The target was NrdH-redoxin from Actinomycetota.

Target sequence: MGVPVSDVTIYWRPMCGYCETLKASLSRRGVTYRTVDIWRDRSKAEIVRAATGGDEIVPTVQVGDRFFVNPSADEVVAALGG

Starting antibody Fv, with the heavy chain (HC) and light chain (LC) each numbered sequentially: VH: QVQLVQSGAEVKKPGSSVKVSCKASGGTDDFYRISWVRQAPGQGLEYLGVIIPDFGITRYNQKFKGRVTITADKSTSTAYMELSSLRSEDTAVYYCARDEVKIGGRHQLDYWGQGTMVTVSS VL: DVVMTQSPLSLPVTLGQPASISCRSSQSLVDAFGQNQLYWFQQRPGQSPRRLIYKASNRDSGVPDRFSGSGSGTDFTLKISRVEAEDVGVYYCMQRLRSIATFGQGTKLEIK

The predicted pose of the binder on its target:
């Protein structure tokens, strides 16, 4: 039986303290997620800019079709339950 | 209710600098974006730049790069715009504007300060 | 840079009549989510600008329903269905597809 694919994607970059805090909090809660390093994948920065109103603000979290700018871990978990 | 209050009018000589402050009150959001926009007498709006203090982001209109510096002090909820090497063409009303970064969908210059007149004359 | 061009620049209108302001951009304002990053502002005489419309067609809270925005891509319109005396002022379109916004030249609405 394979591990379920998470519906959570975290857009992040190196040297982002908020990014590391969020990833650590979600991991501690047992939430699985994918990550996208927007410094490495510059095409994905367009998604972040659309979600944040023109700027590359990270962490930006995608849950399904919804995007959350610098959410708390509680907000991400709530989005998964809803 | 967010309210933005700017520092008072200034009269400056060519070659000097000016620093305009923009203090926010009444807001509850942790993350915000402060933009600076100017308007010369009888002219349109011109965007100078933006700061997003919590994310360490500043962006400047290329026209003003090297002369404009935008900073913020989170402990006092105050943003600053400094324009150096002033010329007569810099005579304008300078506005700050704020929007919420965290709340998606409705961003871009929600709240405006009252404006600060800067007059550059010899 | 994204160039924003408004027309007309001067718009005299009889009270109670409609007004229409055009805004064109030098490139598409559609973002990665298919949203138009186009905004309309009103500046009444002696006042700071006020946002009226966000993302091309969405009216801000407290903006009368006689104001409407439309358009997509590069061509946008602000309409006032029946002009009132309080509508006197200058109207600006603005793009924020990129961090550095640009404004149109402004359209001065006057009662004739």
């Amino acid at each position: 039986m394979g591990v379920p694919v998470s519906d959570v994607t975290i857009y992040w970059r190196p040297m982002c303290g908020y990014c590391e805090t969020l990833k650590a909090s979600l991991s501690r809660r047992g939430v699985t997620y994918r990550t996208v390093d927007i410094w490495r994948d510059r095409s994905k920065a367009e998604i972040v800019r659309a979600a944040t109103g023109g700027d590359e603000i990270v962490p930006t979290v995608q849950v399904g079709d919804r995007f959350f700018v610098n959410p708390s871990a509680d907000e991400v978990v709530a989005a998964l339950g809803g | 209710q967010v309210q933005l209050v700017q520092s008072g009018a200034e009269v400056k000589k060519p070659g000097s600098s000016v620093k305009v402050s923009c203090k926010a009150s009444g807001g509850t959001d942790d993350f915000y974006r402060i933009s600076w926009v100017r308007q010369a007498p009888g002219q349109g709006l011109e965007y100078l730049g933006v700061i997003i203090p919590d994310f360490g982001i500043t962006r400047y209109n290329q026209k003003f790069k090297g002369r404009v510096t935008i900073t913020a002090d989170k402990s006092t909820s105050t943003a600053y715009m400094e324009l150096s090497s002033l010329r007569s063409e810099d005579t304008a009303v300078y506005y700050c504007a704020r929007d919420e970064v965290k709340i998606g969908g409705r961003h871009q210059l929600d709240y405006w300060g009252q404006g600060t007149m800067v007059t550059v004359s010899s | 840079d994204v160039v924003m061009t408004q027309s007309p620049l001067s718009l005299p209108v009889t009270l109670g009549q409609p007004a229409s302001i055009s805004c064109r951009s030098s490139q598409s304002l559609v973002d990665a989510f298919g949203q138009n990053q186009l905004y309309w502002f009103q500046q009444r005489p002696g006042q700071s600008p006020r946002r009226l419309i966000y993302k091309a067609s969405n009216r801000d809270s407290g903006v009368p329903d006689r104001f409407s925005g439309s358009g997509s891509g590069t061509d946008f319109t602000l309409k006032i269905s029946r002009v009132e005396a309080e509508d006197v002022g200058v109207y600006y379109c603005m793009q924020r597809l990129r961090s550095i916004a640009t404004f149109g030249q402004g359209t001065k609405l006057e009662i004739k």

All structures and outcomes described here were predicted by computation, and none was tested experimentally.

## Variant 1: LC R96S

In the LC R96S variant, predicted recognition of the target was far poorer than in the starting design, which served as the reference. LC R96, in CDR-L3, had formed a salt bridge with target D55. Serine is short and uncharged, so loss of this pairing was the likely cause, although the variant could not be placed reliably on the target.

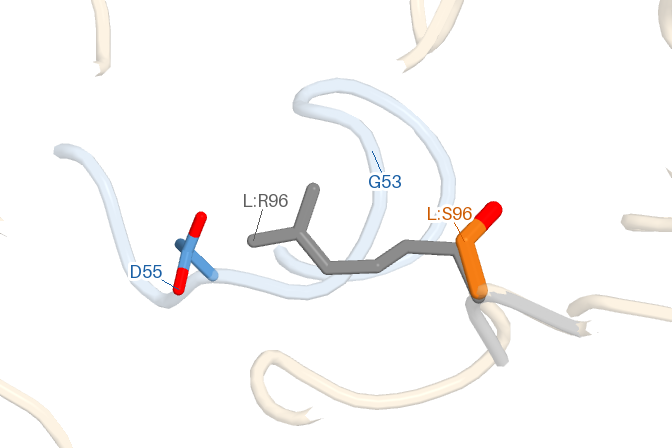
LC R96S is overlaid on the reference pose near target G53 and D55, with the old side chain in gray, the new one in orange and target residues in blue. These views use one predicted model apiece and draw its polar contacts as dashes; the discussion ignores those that don't recur across predictions.

## Variant 2: LC D31W

Judged against the reference, LC D31W was predicted to confer greatly diminished binding. The aspartate, in CDR-L1, had rested against A50 in a target helix. No dependable binding geometry emerged with tryptophan, whose large indole ring may not have fitted so close to the helix.

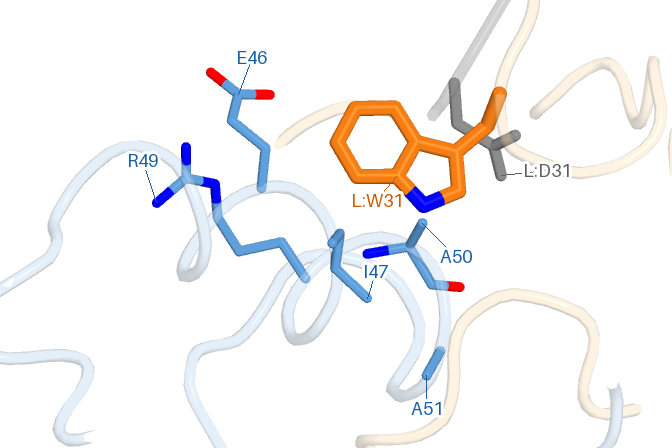
LC D31W is overlaid on the reference pose beside target E46, I47, R49, A50 and A51.

## Variant 3: LC R96L

The prediction for LC R96L was a large setback from the reference. The salt bridge to target D55 was no longer possible, and the modelled complex was uncertain. Because leucine retains much of arginine's hydrocarbon bulk, the result suggested that bulk could not replace the charged group.

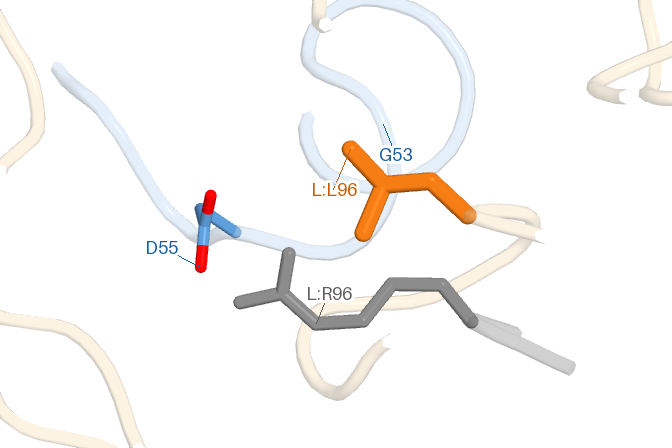
LC R96L is shown with target G53 and D55.

## Variant 4: HC V101I

In the HC V101I variant, predicted recognition was about equal to that of the reference. Both valine and isoleucine at this CDR-H3 position lay against target I57. The hydrophobic contact apparently accommodated an extra carbon without profiting from it, and valine was retained.

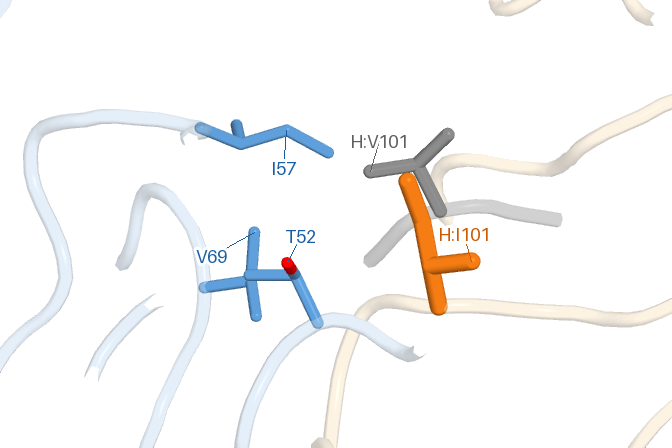
HC V101I is shown with target T52, I57 and V69.

## Variant 5: HC F31N

Compared with the reference, HC F31N conferred improved binding in the model. The CDR-H1 phenylalanine had leaned on target N70, whereas asparagine only grazed target V69 and N70. Elsewhere, LC R96 gained a hydrogen bond to the backbone of target G53. A small amide plausibly suited the polar target N70 better than an aromatic ring did. This variant became the reference.

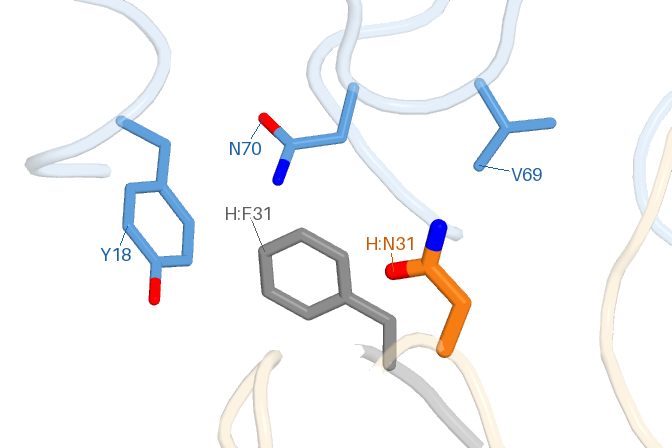
HC F31N is shown with target Y18, V69 and N70.

## Variant 6: LC R98E

For LC R98E, the computed result was a large improvement over the reference. The CDR-L3 arginine had formed a salt bridge with target E46, but had also stood close to the positive charge of target R49. Glutamate settled against target R49, and LC A32 came into contact with target E46. Replacing repulsion with a complementary charge probably outweighed the lost bridge. The new reference carried both HC F31N and LC R98E.

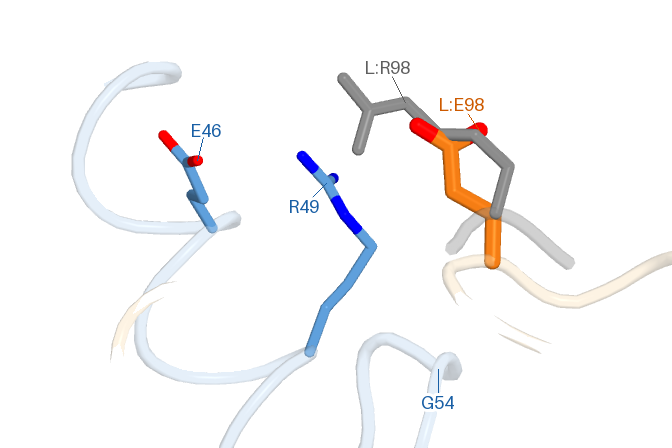
LC R98E is shown with target E46, R49 and G54.

## Variant 7: LC F33Y

With LC F33Y, modelled recognition was much poorer than in the reference. The CDR-L1 phenylalanine had occupied a nonpolar patch formed by target I47, A50, A51 and F67. Tyrosine adds only a hydroxyl group, yet it yielded no convincing complex. The patch may have offered that group neither room nor a hydrogen-bonding partner to compensate for its removal from water.

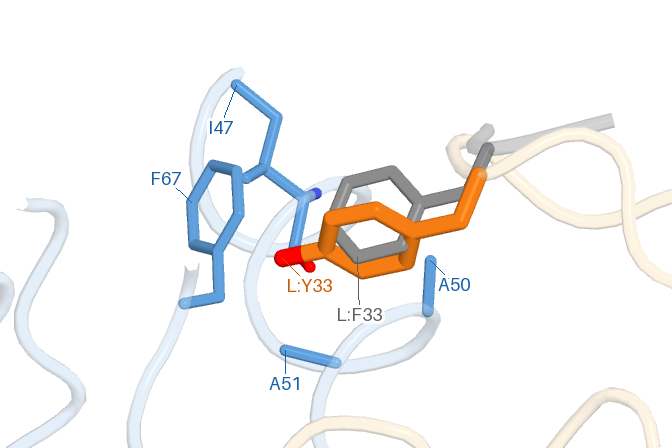
LC F33Y is overlaid on the reference pose among target I47, A50, A51 and F67.

## Variant 8: LC A32R

Relative to the reference, LC A32R was predicted to weaken binding severely. The methyl group of this CDR-L1 alanine had fitted against target E46 and I47. With arginine, the antibody's placement became uncertain. Crowding against the helix was a reasonable explanation, perhaps compounded by repulsion from target R49.

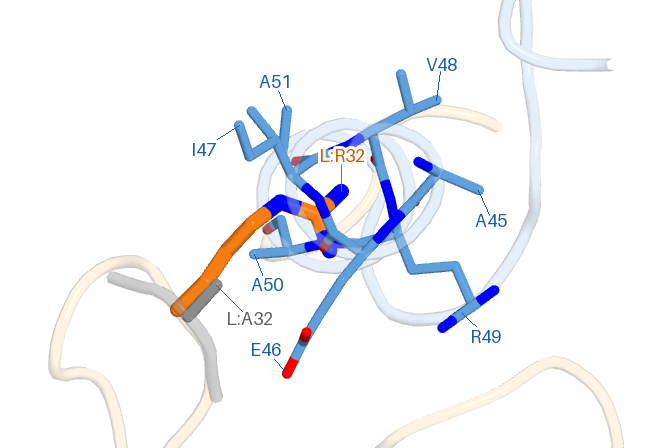
LC A32R is overlaid on the reference pose alongside target residues A45 through A51.

## Variant 9: HC G104V

HC G104V amounted to a predicted improvement on the reference. The CDR-H3 glycine had made no consistent contact with the target. Valine brushed target A51, F67 and V69, while HC H107 gained a contact with target T52. Valine may have added a little hydrophobic coverage or restricted the flexible loop to a useful shape. It joined the two earlier substitutions in the reference.

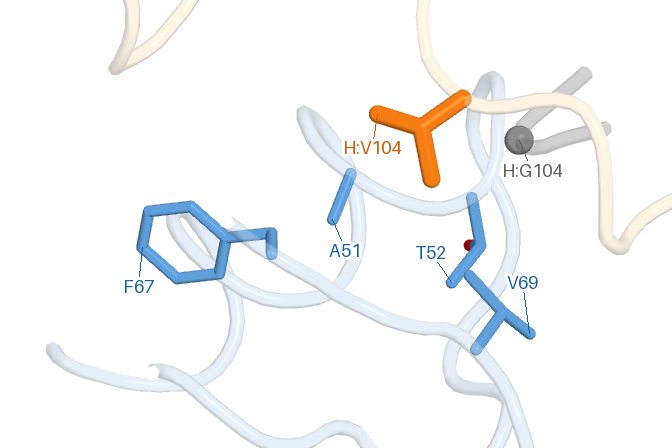
HC G104V is shown with target A51, T52, F67 and V69.

## Variant 10: LC R96S

When LC R96S was made in the updated reference, predicted recognition was far poorer. Arginine had supplied both the salt bridge to target D55 and a hydrogen bond to the backbone of target G53. Serine made neither and scarcely reached target G53 and G54. The gains elsewhere had evidently not made this arginine dispensable.

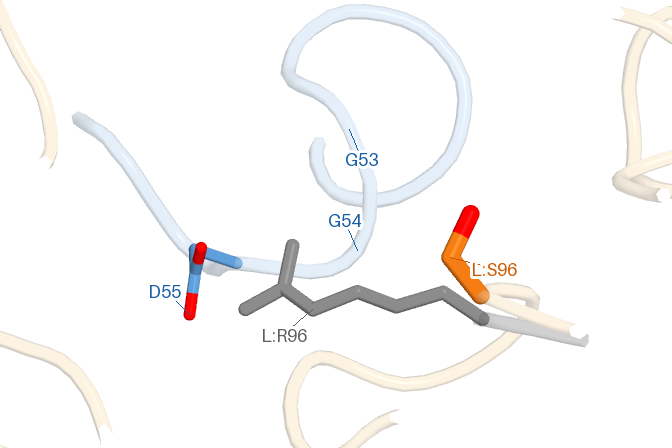
LC R96S is shown with target G53, G54 and D55.

## Variant 11: LC S99G

Judged against the reference, LC S99G conferred essentially no change in predicted binding. The CDR-L3 serine had made a hydrogen bond to target D55 and a backbone-to-backbone hydrogen bond with target G54. Glycine kept only a faint contact with target G54, but HC R33 gained a hydrogen bond to the backbone of target G53, which may have offset the loss. Serine was retained.

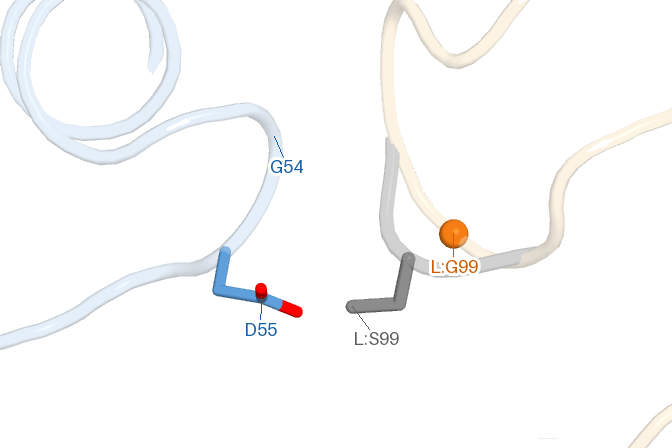
LC S99G is shown with target G54 and D55.

## Variant 12: HC I57V

The computed outcome for HC I57V was a major setback from the reference. This CDR-H2 isoleucine had pressed against the target's own I57. Valine, one carbon smaller, lost that contact and only skimmed target E56. HC H107 also lost its contact with target T52, although HC V104 gained one with target A51 and HC R33 formed a hydrogen bond to the backbone of target G53. These gains apparently could not replace the hydrophobic contact afforded by isoleucine's reach.

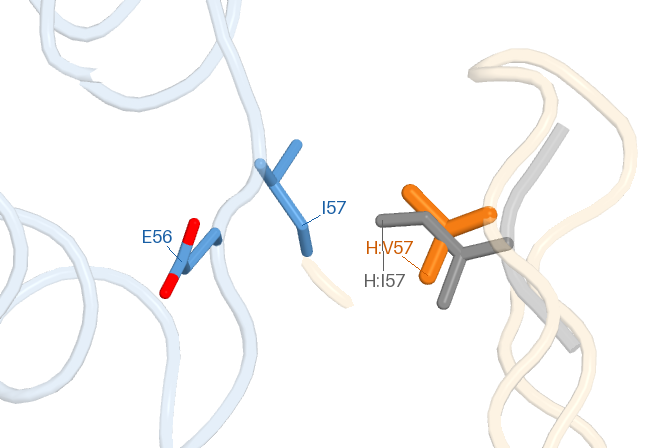
HC I57V is shown with target E56 and I57.

## Variant 13: HC N31R

In the HC N31R variant, recognition was expected to be far poorer than in the reference. By this stage, HC N31 formed a hydrogen bond with target N70 in the reference, whereas arginine gave no well-defined complex. Since phenylalanine had also fared worse than asparagine, the position appeared to favor a compact, neutral polar side chain.

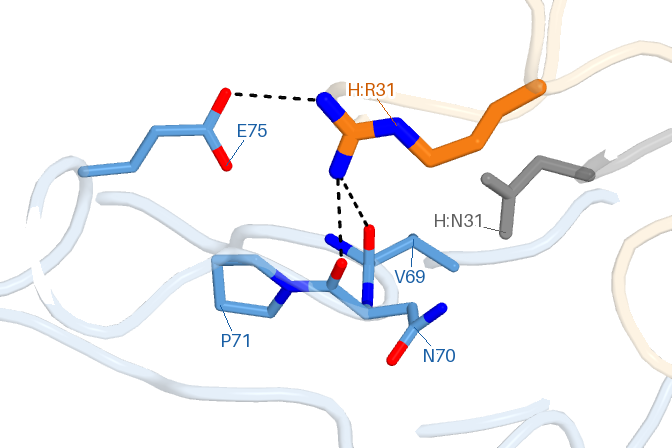
HC N31R is shown with target V69, N70, P71 and E75.

## Variant 14: LC S99N

Set against the reference, LC S99N conferred sharply diminished binding in the prediction. Serine had hydrogen-bonded to target G54 and D55, but the asparagine variant could not be positioned with confidence. Glycine had given up those bonds without penalty, so the larger size of asparagine, close to the target loop, was the more likely cause.

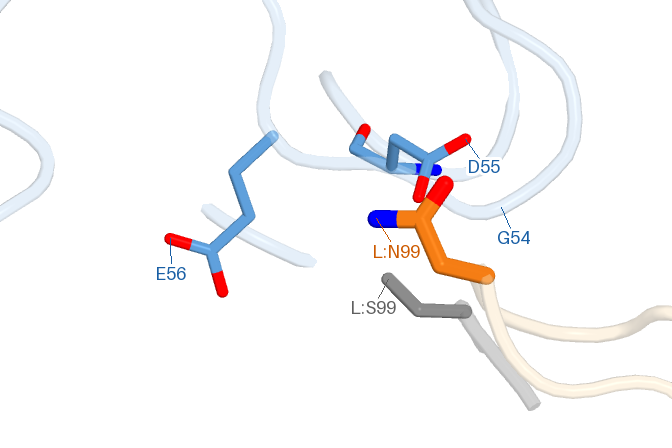
LC S99N is overlaid on the reference pose next to target G54, D55 and E56.

## Variant 15: HC K102V

For HC K102V, the prediction was a large setback relative to the reference. The CDR-H3 lysine had formed a salt bridge with target E75 and a hydrogen bond to the backbone of target N70. Valine, short and uncharged, made no persistent contact. HC N31 also lost its hydrogen bond to target N70, and HC H107 lost its contacts with target T52 and G53, suggesting that lysine had helped to seat neighboring parts of the heavy chain.

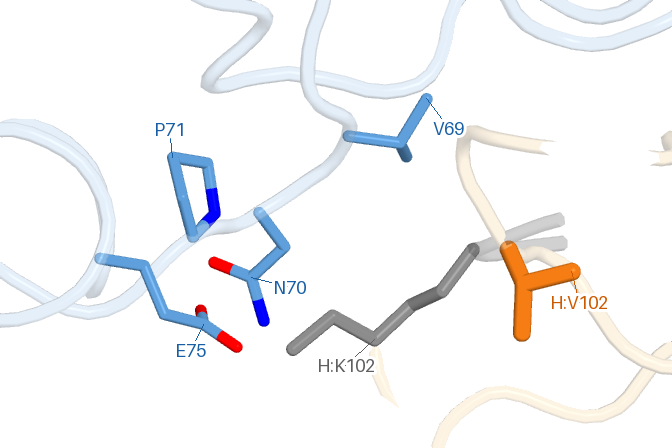
HC K102V is shown with target V69, N70, P71 and E75.

## The final design and the target's preferences

The best design of the series was variant 9, combining HC F31N, HC G104V and LC R98E. It was predicted to be far better than the starting design, and its interface was modelled with confidence.

Final sequence: VH: QVQLVQSGAEVKKPGSSVKVSCKASGGTDDNYRISWVRQAPGQGLEYLGVIIPDFGITRYNQKFKGRVTITADKSTSTAYMELSSLRSEDTAVYYCARDEVKIVGRHQLDYWGQGTMVTVSS VL: DVVMTQSPLSLPVTLGQPASISCRSSQSLVDAFGQNQLYWFQQRPGQSPRRLIYKASNRDSGVPDRFSGSGSGTDFTLKISRVEAEDVGVYYCMQRLESIATFGQGTKLEIK

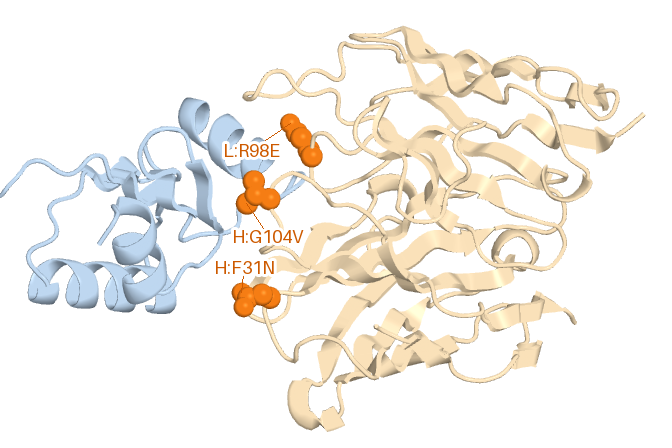
The whole final complex is shown with the target in pale blue, the binder in pale orange and the side chains that differ from the start as orange spheres.

At the target loop around D55, the predictions favored arginine at LC 96, where neither serine nor leucine sufficed, and a small residue at LC 99, where serine or glycine fitted but asparagine did not. Target I57 called for hydrophobic partners: isoleucine rather than valine at HC 57, and either at HC 101. HC R33 also formed a salt bridge with target D55, and HC I52, F55, H107 and Q108 contacted the same stretch of the target, but these positions were not varied.

Along the target helix from E46 to T52, the predictions favored phenylalanine at LC 33 for the nonpolar patch, a small alanine at LC 32 and glutamate at LC 98 opposite target R49. The features to avoid were a hydroxyl on the LC 33 ring, tryptophan in place of LC D31, and arginine at LC 32 or LC 98.

Across target F67 to E75, the predictions favored a compact amide at HC 31 for target N70, valine over glycine at HC 104, and a long, positively charged lysine at HC 102 for target E75. They disfavored a bulky residue at HC 31 and a short, nonpolar one at HC 102.